# Designing a minibinder for a RinA family activator

The target is a RinA family phage transcriptional activator from Clostridium, possibly just one domain of it.

Target sequence: MNRYTQEQQIAEWLREYNSYKAGIENLTETLNDLSEEGLGINYDKDPSGPTNKFNSRVENVVIKIDKLNIKHRIKIMTNIVNSVDRALASLTDIQRKIIISRCIEGKYYYQFCYQLCISERTARRIKKEALHQMSIVIFGKE

Starting design: SSNKEKALLVKKNMRKAIKEYEENVNEDGDFNQKIYDEVLDLLDDYKELSPEDKKIAGEEIIVIQEIAKKLKKLRKKARQ

Structure prediction before any mutation:
Amino acid sequence: MNRYTQEQQIAEWLREYNSYKAGIENLTETLNDLSEEGLGINYDKDPSGPTNKFNSRVENVVIKIDKLNIKHRIKIMTNIVNSVDRALASLTDIQRKIIISRCIEGKYYYQFCYQLCISERTARRIKKEALHQMSIVIFGKE
Amino acid sequence: SSNKEKALLVKKNMRKAIKEYEENVNEDGDFNQKIYDEVLDLLDDYKELSPEDKKIAGEEIIVIQEIAKKLKKLRKKARQ
Repeated sequence: MNRYTQEQQIAEWLREYNSYKAGIENLTETLNDLSEEGLGINYDKDPSGPTNKFNSRVENVVIKIDKLNIKHRIKIMTNIVNSVDRALASLTDIQRKIIISRCIEGKYYYQFCYQLCISERTARRIKKEALHQMSIVIFGKE
Repeated sequence: SSNKEKALLVKKNMRKAIKEYEENVNEDGDFNQKIYDEVLDLLDDYKELSPEDKKIAGEEIIVIQEIAKKLKKLRKKARQ
């Protein structure tokens, strides 16, 4: 994957950054709820025959598969957030302010450029330099 | 890392921006800040390409340049 493609991928992760963080919290709560149910409670309140035992086994397998899927999703989203956090930490203050304002918060250049005392053209250049630096941190050099 | 791959991705992004412009342009001629910022970023990306890679990125640049001109006029009018 070339450097430009990596920078485009990072821009996409930045747009979804807050959604990833909120999603991790929600999925963690869902996983905790499923773990409490797994502490010895079956959904079949009154098992009374082979059909009920079969259905209880199927429900337990479905719950286990759901937990694995949720853990996998949490892992993927957490890796993205941690990678973005490390990349943001590598930026200069002006680079970081531009990335947060433009790429995470979705602000237009005119909404923040004057506060930073730079032109919109300069902000576009610095954004590209920042995405390049982030790609090095996340994907490695070369 | 290939300059040809970057040129093809710039072409793809220009096509997306053209489609987004056509879907969101209205007859009242309202300025669209989102598309304006995107188009200027694309012009900068195109400008960094070598002459050979600019040929690969293709004729979409002509349409992007026209969109940029229209949006610059609208921006001047709106900011008065």

This 80-residue helical binder rests its first helix against the target's N2, Y4, T5 and Q8. Its second helix runs past target Y108, Y109 and Y110 and presents acidic side chains to target R124, K127 and K128. From the fourth helix, binder R75 reaches target E120.

All structures and changes in binding here come from computation, not experiment. Each mutant is built from the working design, the best so far, and compared with it.

## 1. E5->G + D45->E

Q: Binder E5 hydrogen-bonds to target N2 and T5, while D45 bonds to target Y4 and pairs with K128. What happens when both change?

A: The mutant ranks far lower and has no reliable pose. Glycine may loosen the helix, or glutamate may overshoot its partners; the effects cannot be separated.

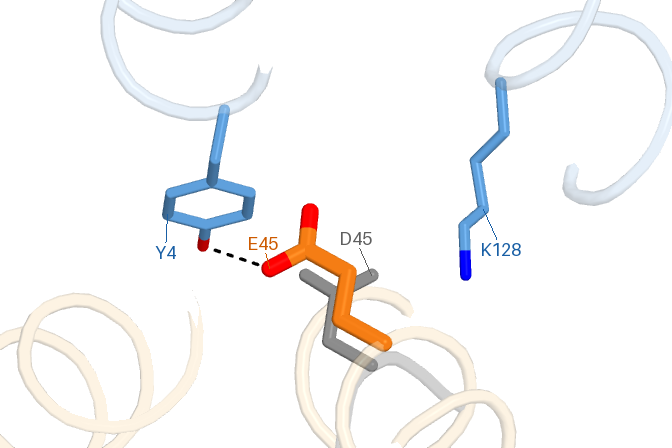
D45->E beside target Y4 and K128, with the old side chain gray, the new one orange and target residues blue. In every panel, a dashed line is a polar contact in that particular model; a bond that most other predictions lack is treated as absent in the text.

## 2. L9->N

Q: Binder L9 lies against target Y4 and Q8. Can a polar side chain serve here?

A: The edit is expected to hurt. Asparagine still touches target Y4 and bonds to T5, but leaves Q8, and binder E5 loses its own bond to T5. Leucine's nonpolar surface probably suits this patch better.

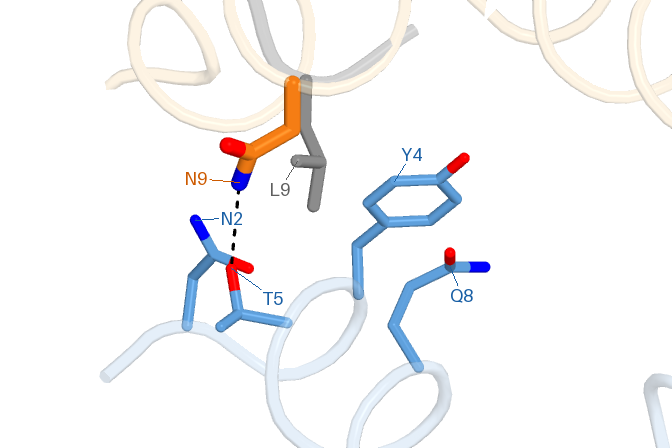
L9->N with target N2, Y4, T5 and Q8.

## 3. Q33->P + L40->Y

Q: Binder Q33 rests on target Y108 and Y110, and L40 on target R124. How do proline and tyrosine compare?

A: This mutant ranks higher and becomes the working design. Both positions keep their partners. Proline may fit the aromatic rings well, and tyrosine may suit the arginine, but neither can be credited alone.

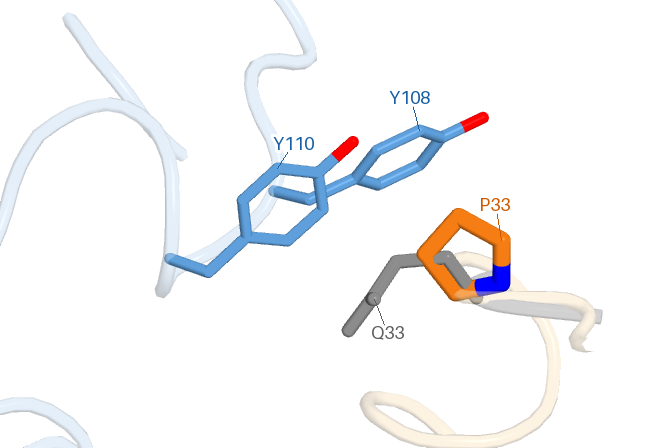
Q33->P with target Y108 and Y110.

## 4. Y40->P

Q: Binder Y40 leans on target R124. What does proline do at this point in the second helix?

A: It is predicted to be very damaging. The R124 contact remains, but binder D41 loses its bond to target Y109, and D44 its salt bridge to R124. Lacking a backbone amide hydrogen, proline probably distorts the helix that positions these acids.

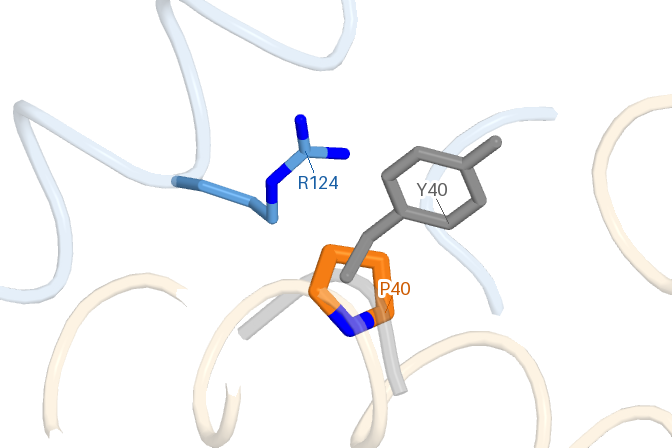
Y40->P with target R124.

## 5. D41->F

Q: Binder D41 hydrogen-bonds to target Y109 and pairs with K127. Could an aromatic ring take its place?

A: Phenylalanine is expected to hurt badly, and the binder cannot be placed with confidence. A bulky, uncharged ring can make neither polar interaction, which likely explains the drop.

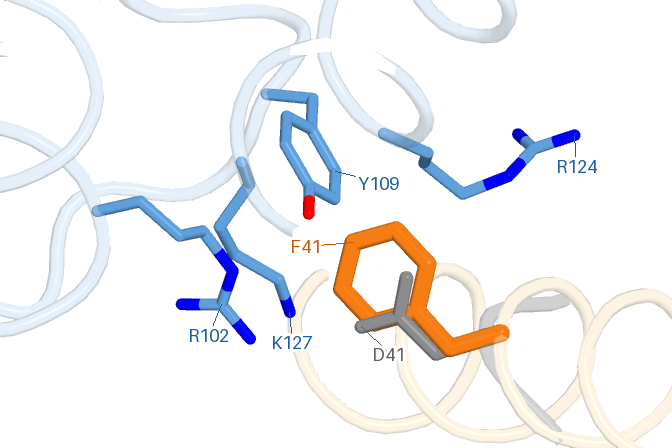
D41->F laid onto the earlier pose, with target R102, Y109, R124 and K127.

## 6. E5->Q + D45->Q

Q: Binder E5 bonds to target N2, and D45 engages target Y4 and K128. Are neutral amides enough?

A: The pair ranks much lower, with no dependable pose. Losing the salt bridge to target K128 is a plausible cause, though the position 5 edit could also be responsible.

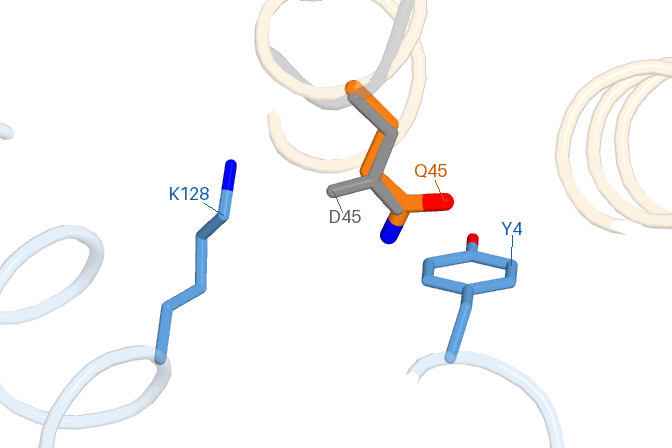
D45->Q laid onto the earlier pose, with target Y4 and K128.

## 7. Y36->R

Q: Binder Y36 only grazes target E120. What does a positive charge bring?

A: The mutant ranks lower, even though arginine forms a salt bridge with E120. The contacts do not explain this; perhaps tyrosine supports the binder's own fold.

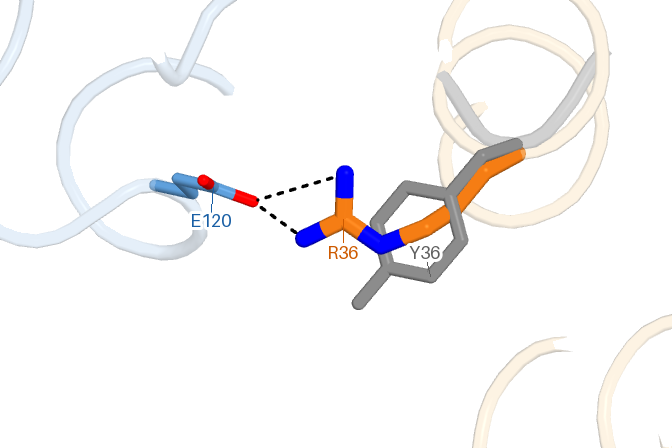
Y36->R with target E120.

## 8. R75->I

Q: Binder R75 forms a salt bridge with target E120. How does a branched hydrocarbon fare?

A: Isoleucine is predicted to be highly damaging, and the pose becomes uncertain. It probably lacks both the reach and the charge to engage E120.

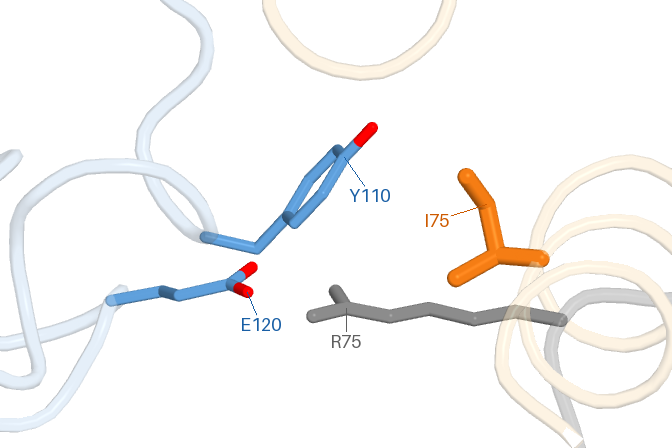
R75->I with target Y110 and E120.

## 9. S1->N + D41->Q

Q: Binder S1 has no stable partner, while D41 holds target Y109 and K127. What follows from amides at both sites?

A: The ranking falls sharply, and no trustworthy pose emerges. Glutamine can hydrogen-bond but cannot form a salt bridge, making position 41 the likelier cause, though it is not isolated.

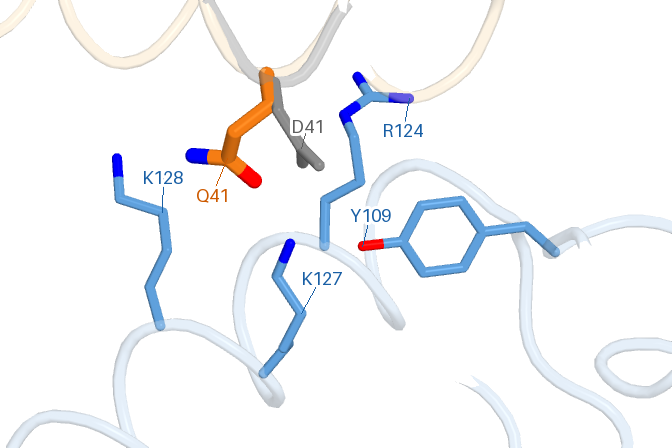
D41->Q laid onto the earlier pose, with target Y109, R124, K127 and K128.

## 10. N13->I + D44->P

Q: Binder N13 bonds to target Q8, and D44 pairs with target R124. Can nonpolar residues stand in?

A: Together they are expected to hurt greatly, leaving the binder's placement unresolved. Neither can make the original polar interaction, and proline may also bend the helix.

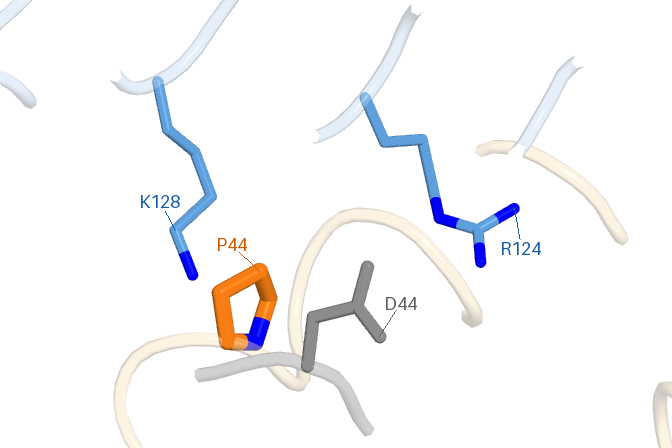
D44->P laid onto the earlier pose, with target R124 and K128.

## 11. D41->E

Q: Binder D41 contacts target Y109 and K127. What difference does one extra methylene make?

A: It is predicted to be advantageous, and E41 joins the working design. Glutamate keeps both partners, adds a salt bridge to target R102 and nestles against Y109 and R124. Binder D37 also pairs with R102 in this model. The same charge with longer reach seems to suit this basic patch.

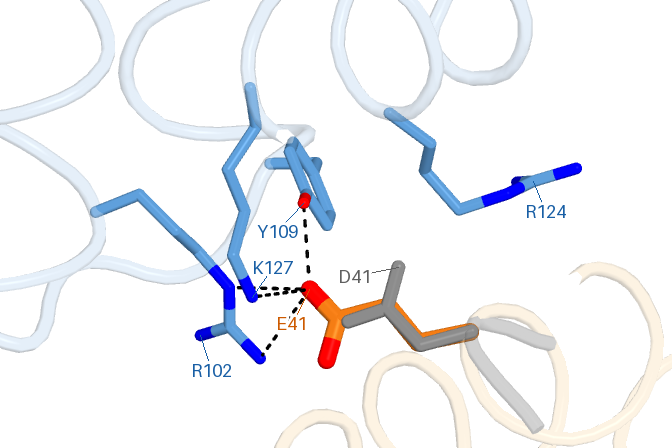
D41->E with target R102, Y109, R124 and K127.

## 12. Y40->Q

Q: Binder Y40 still rests on target R124. How does a slimmer polar residue compare?

A: Glutamine ranks higher and is carried forward. It lies against the same arginine, so the contacts offer no clear reason. A flexible, helix-friendly side chain may simply fit more easily.

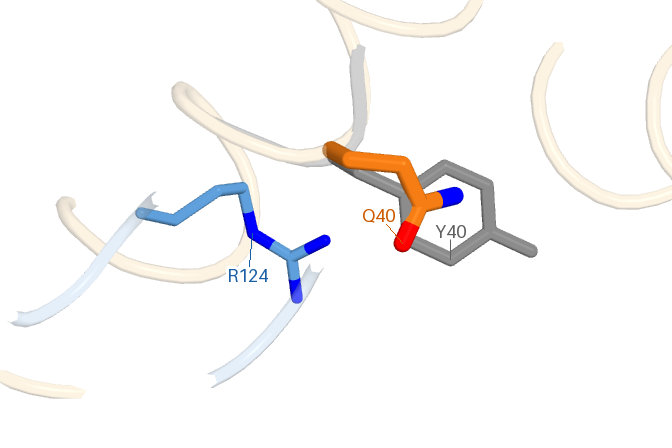
Y40->Q with target R124.

## 13. S2->D + E48->A

Q: In the working design, binder S2 bonds through its backbone to target N2, and E48 pairs with target K128. What if the acid moves from position 48 to position 2?

A: The change is expected to hurt. Neither new residue holds a lasting contact. The missing salt bridge may be the main cost, but either edit could contribute.

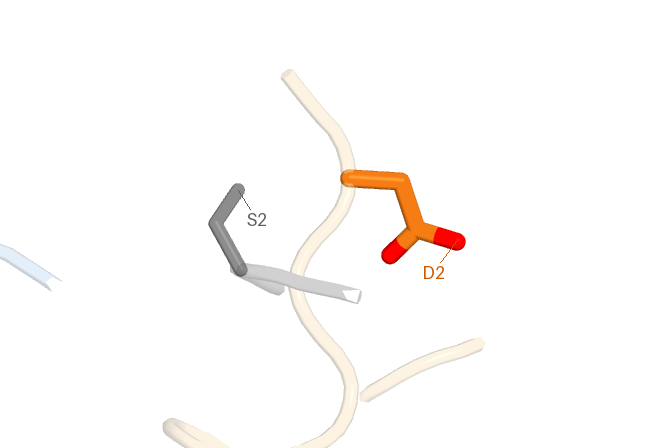
S2->D, with the old binder laid onto the new pose and no target residue near enough to draw.

## 14. K6->R

Q: Binder K6 lies along target Y4. Does the choice of basic residue matter?

A: Arginine is predicted to be tolerated, without gain, so K6 stays. The Y4 contact persists, although binder E5 fits less closely against target N2. Either long side chain can apparently cover the ring.

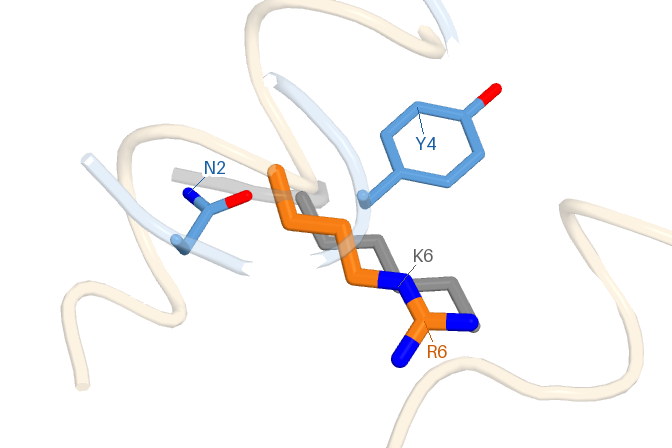
K6->R with target N2 and Y4.

## 15. K6->T + K34->E

Q: Binder K6 touches target Y4, and K34 touches target Y108. What happens without these lysines?

A: The mutant ranks about level and is not adopted. Both tyrosine contacts survive, and threonine adds a hydrogen bond to target N2. Neither site seems to require positive charge, though opposing effects could cancel.

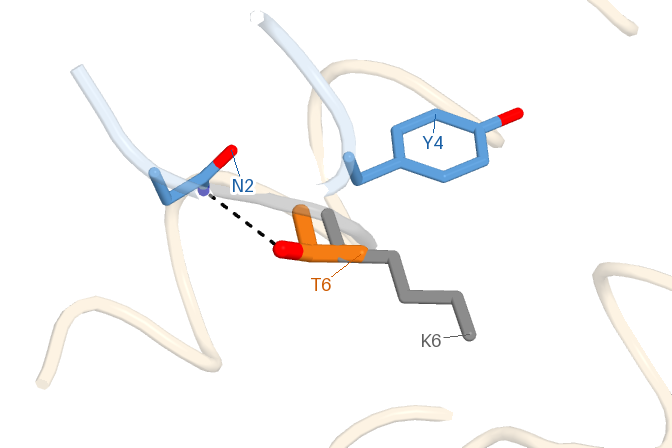
K6->T with target N2 and Y4.

## 16. R75->T

Q: Binder R75 pairs with target E120. Would a small polar residue do?

A: Threonine ranks lower and makes no consistent target contact. Binder R79 takes over the E120 salt bridge, and it and binder F31 settle against target Y110. That compensation may explain why the loss is milder than with isoleucine.

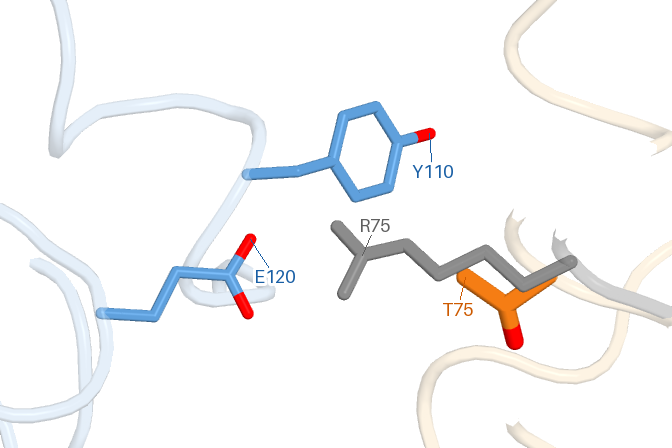
R75->T with target Y110 and E120.

## 17. K6->L

Q: Binder K6 contacts the ring of target Y4. How does leucine behave there?

A: It is expected to hurt. Leucine touches Y4, but binder V10 loses contact with that residue, D45 loses its hydrogen bond to it, and E5 sits less closely on target N2. Its branched, wholly nonpolar shape may unsettle this cluster.

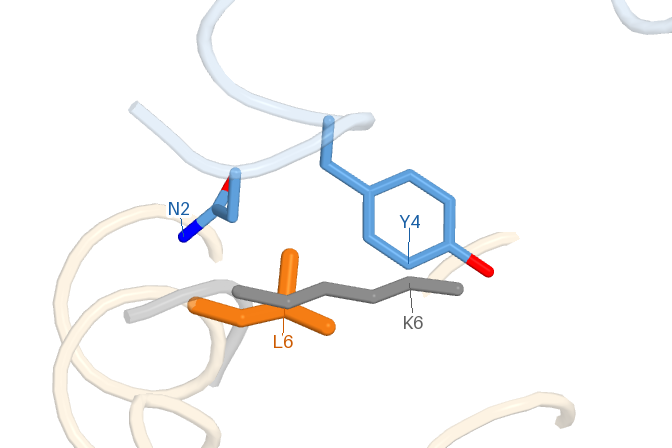
K6->L with target N2 and Y4.

## 18. S2->D + R79->F

Q: Binder S2 makes a backbone bond to target N2, while R79 has no regular partner. What do an acid and a ring add?

A: The predicted effect is neutral, so the working design stands. The backbone bond remains, and phenylalanine meets target Y110 with no net benefit. This hints that E48->A drove the loss in mutant 13.

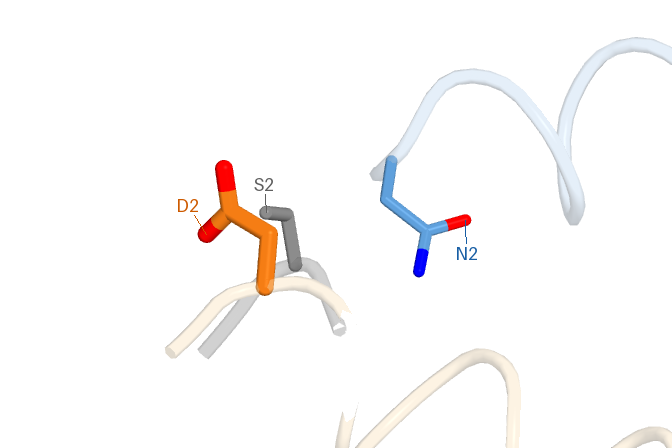
S2->D with target N2.

## What this target wants

The best design carries Q33->P + L40->Q + D41->E. It ranks far higher than the start and has a confidently predicted interface.

Final design: SSNKEKALLVKKNMRKAIKEYEENVNEDGDFNPKIYDEVQELLDDYKELSPEDKKIAGEEIIVIQEIAKKLKKLRKKARQ

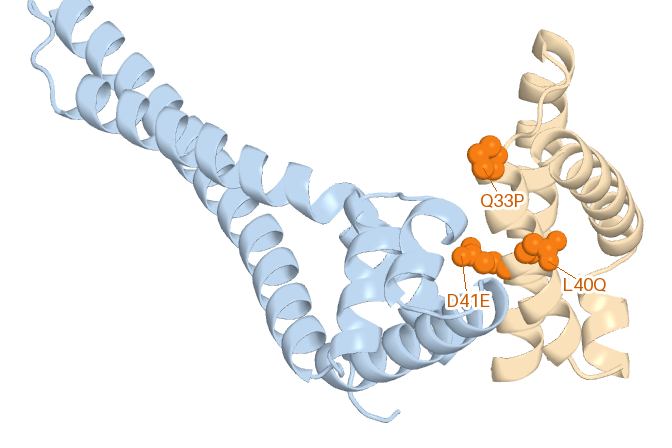
The final complex, with the target pale blue, the binder pale orange and side chains that differ from the start as orange spheres.

The predictions favor an intact, acidic second helix facing the target's basic patch. Binder position 41 does best with glutamate, which reaches target R102, Y109 and K127. Binder D44 pairs with target R124, and D45 and E48 with K128; these acids look worth keeping, although each was changed only alongside another edit. Glutamine is favored at position 40, and P33 fits against target Y108 and Y110, with its separate contribution unknown.

Elsewhere, the predictions favor binder R75 opposite target E120, tyrosine over arginine at 36, and leucine over asparagine at 9, beside target Y4 and Q8. Position 6 accepts lysine, arginine and apparently threonine, but fares worse with leucine.

Avoid proline in the middle of the second helix and uncharged replacements at 41 or 75. An extra salt bridge or hydrogen bond does not by itself ensure better predicted binding.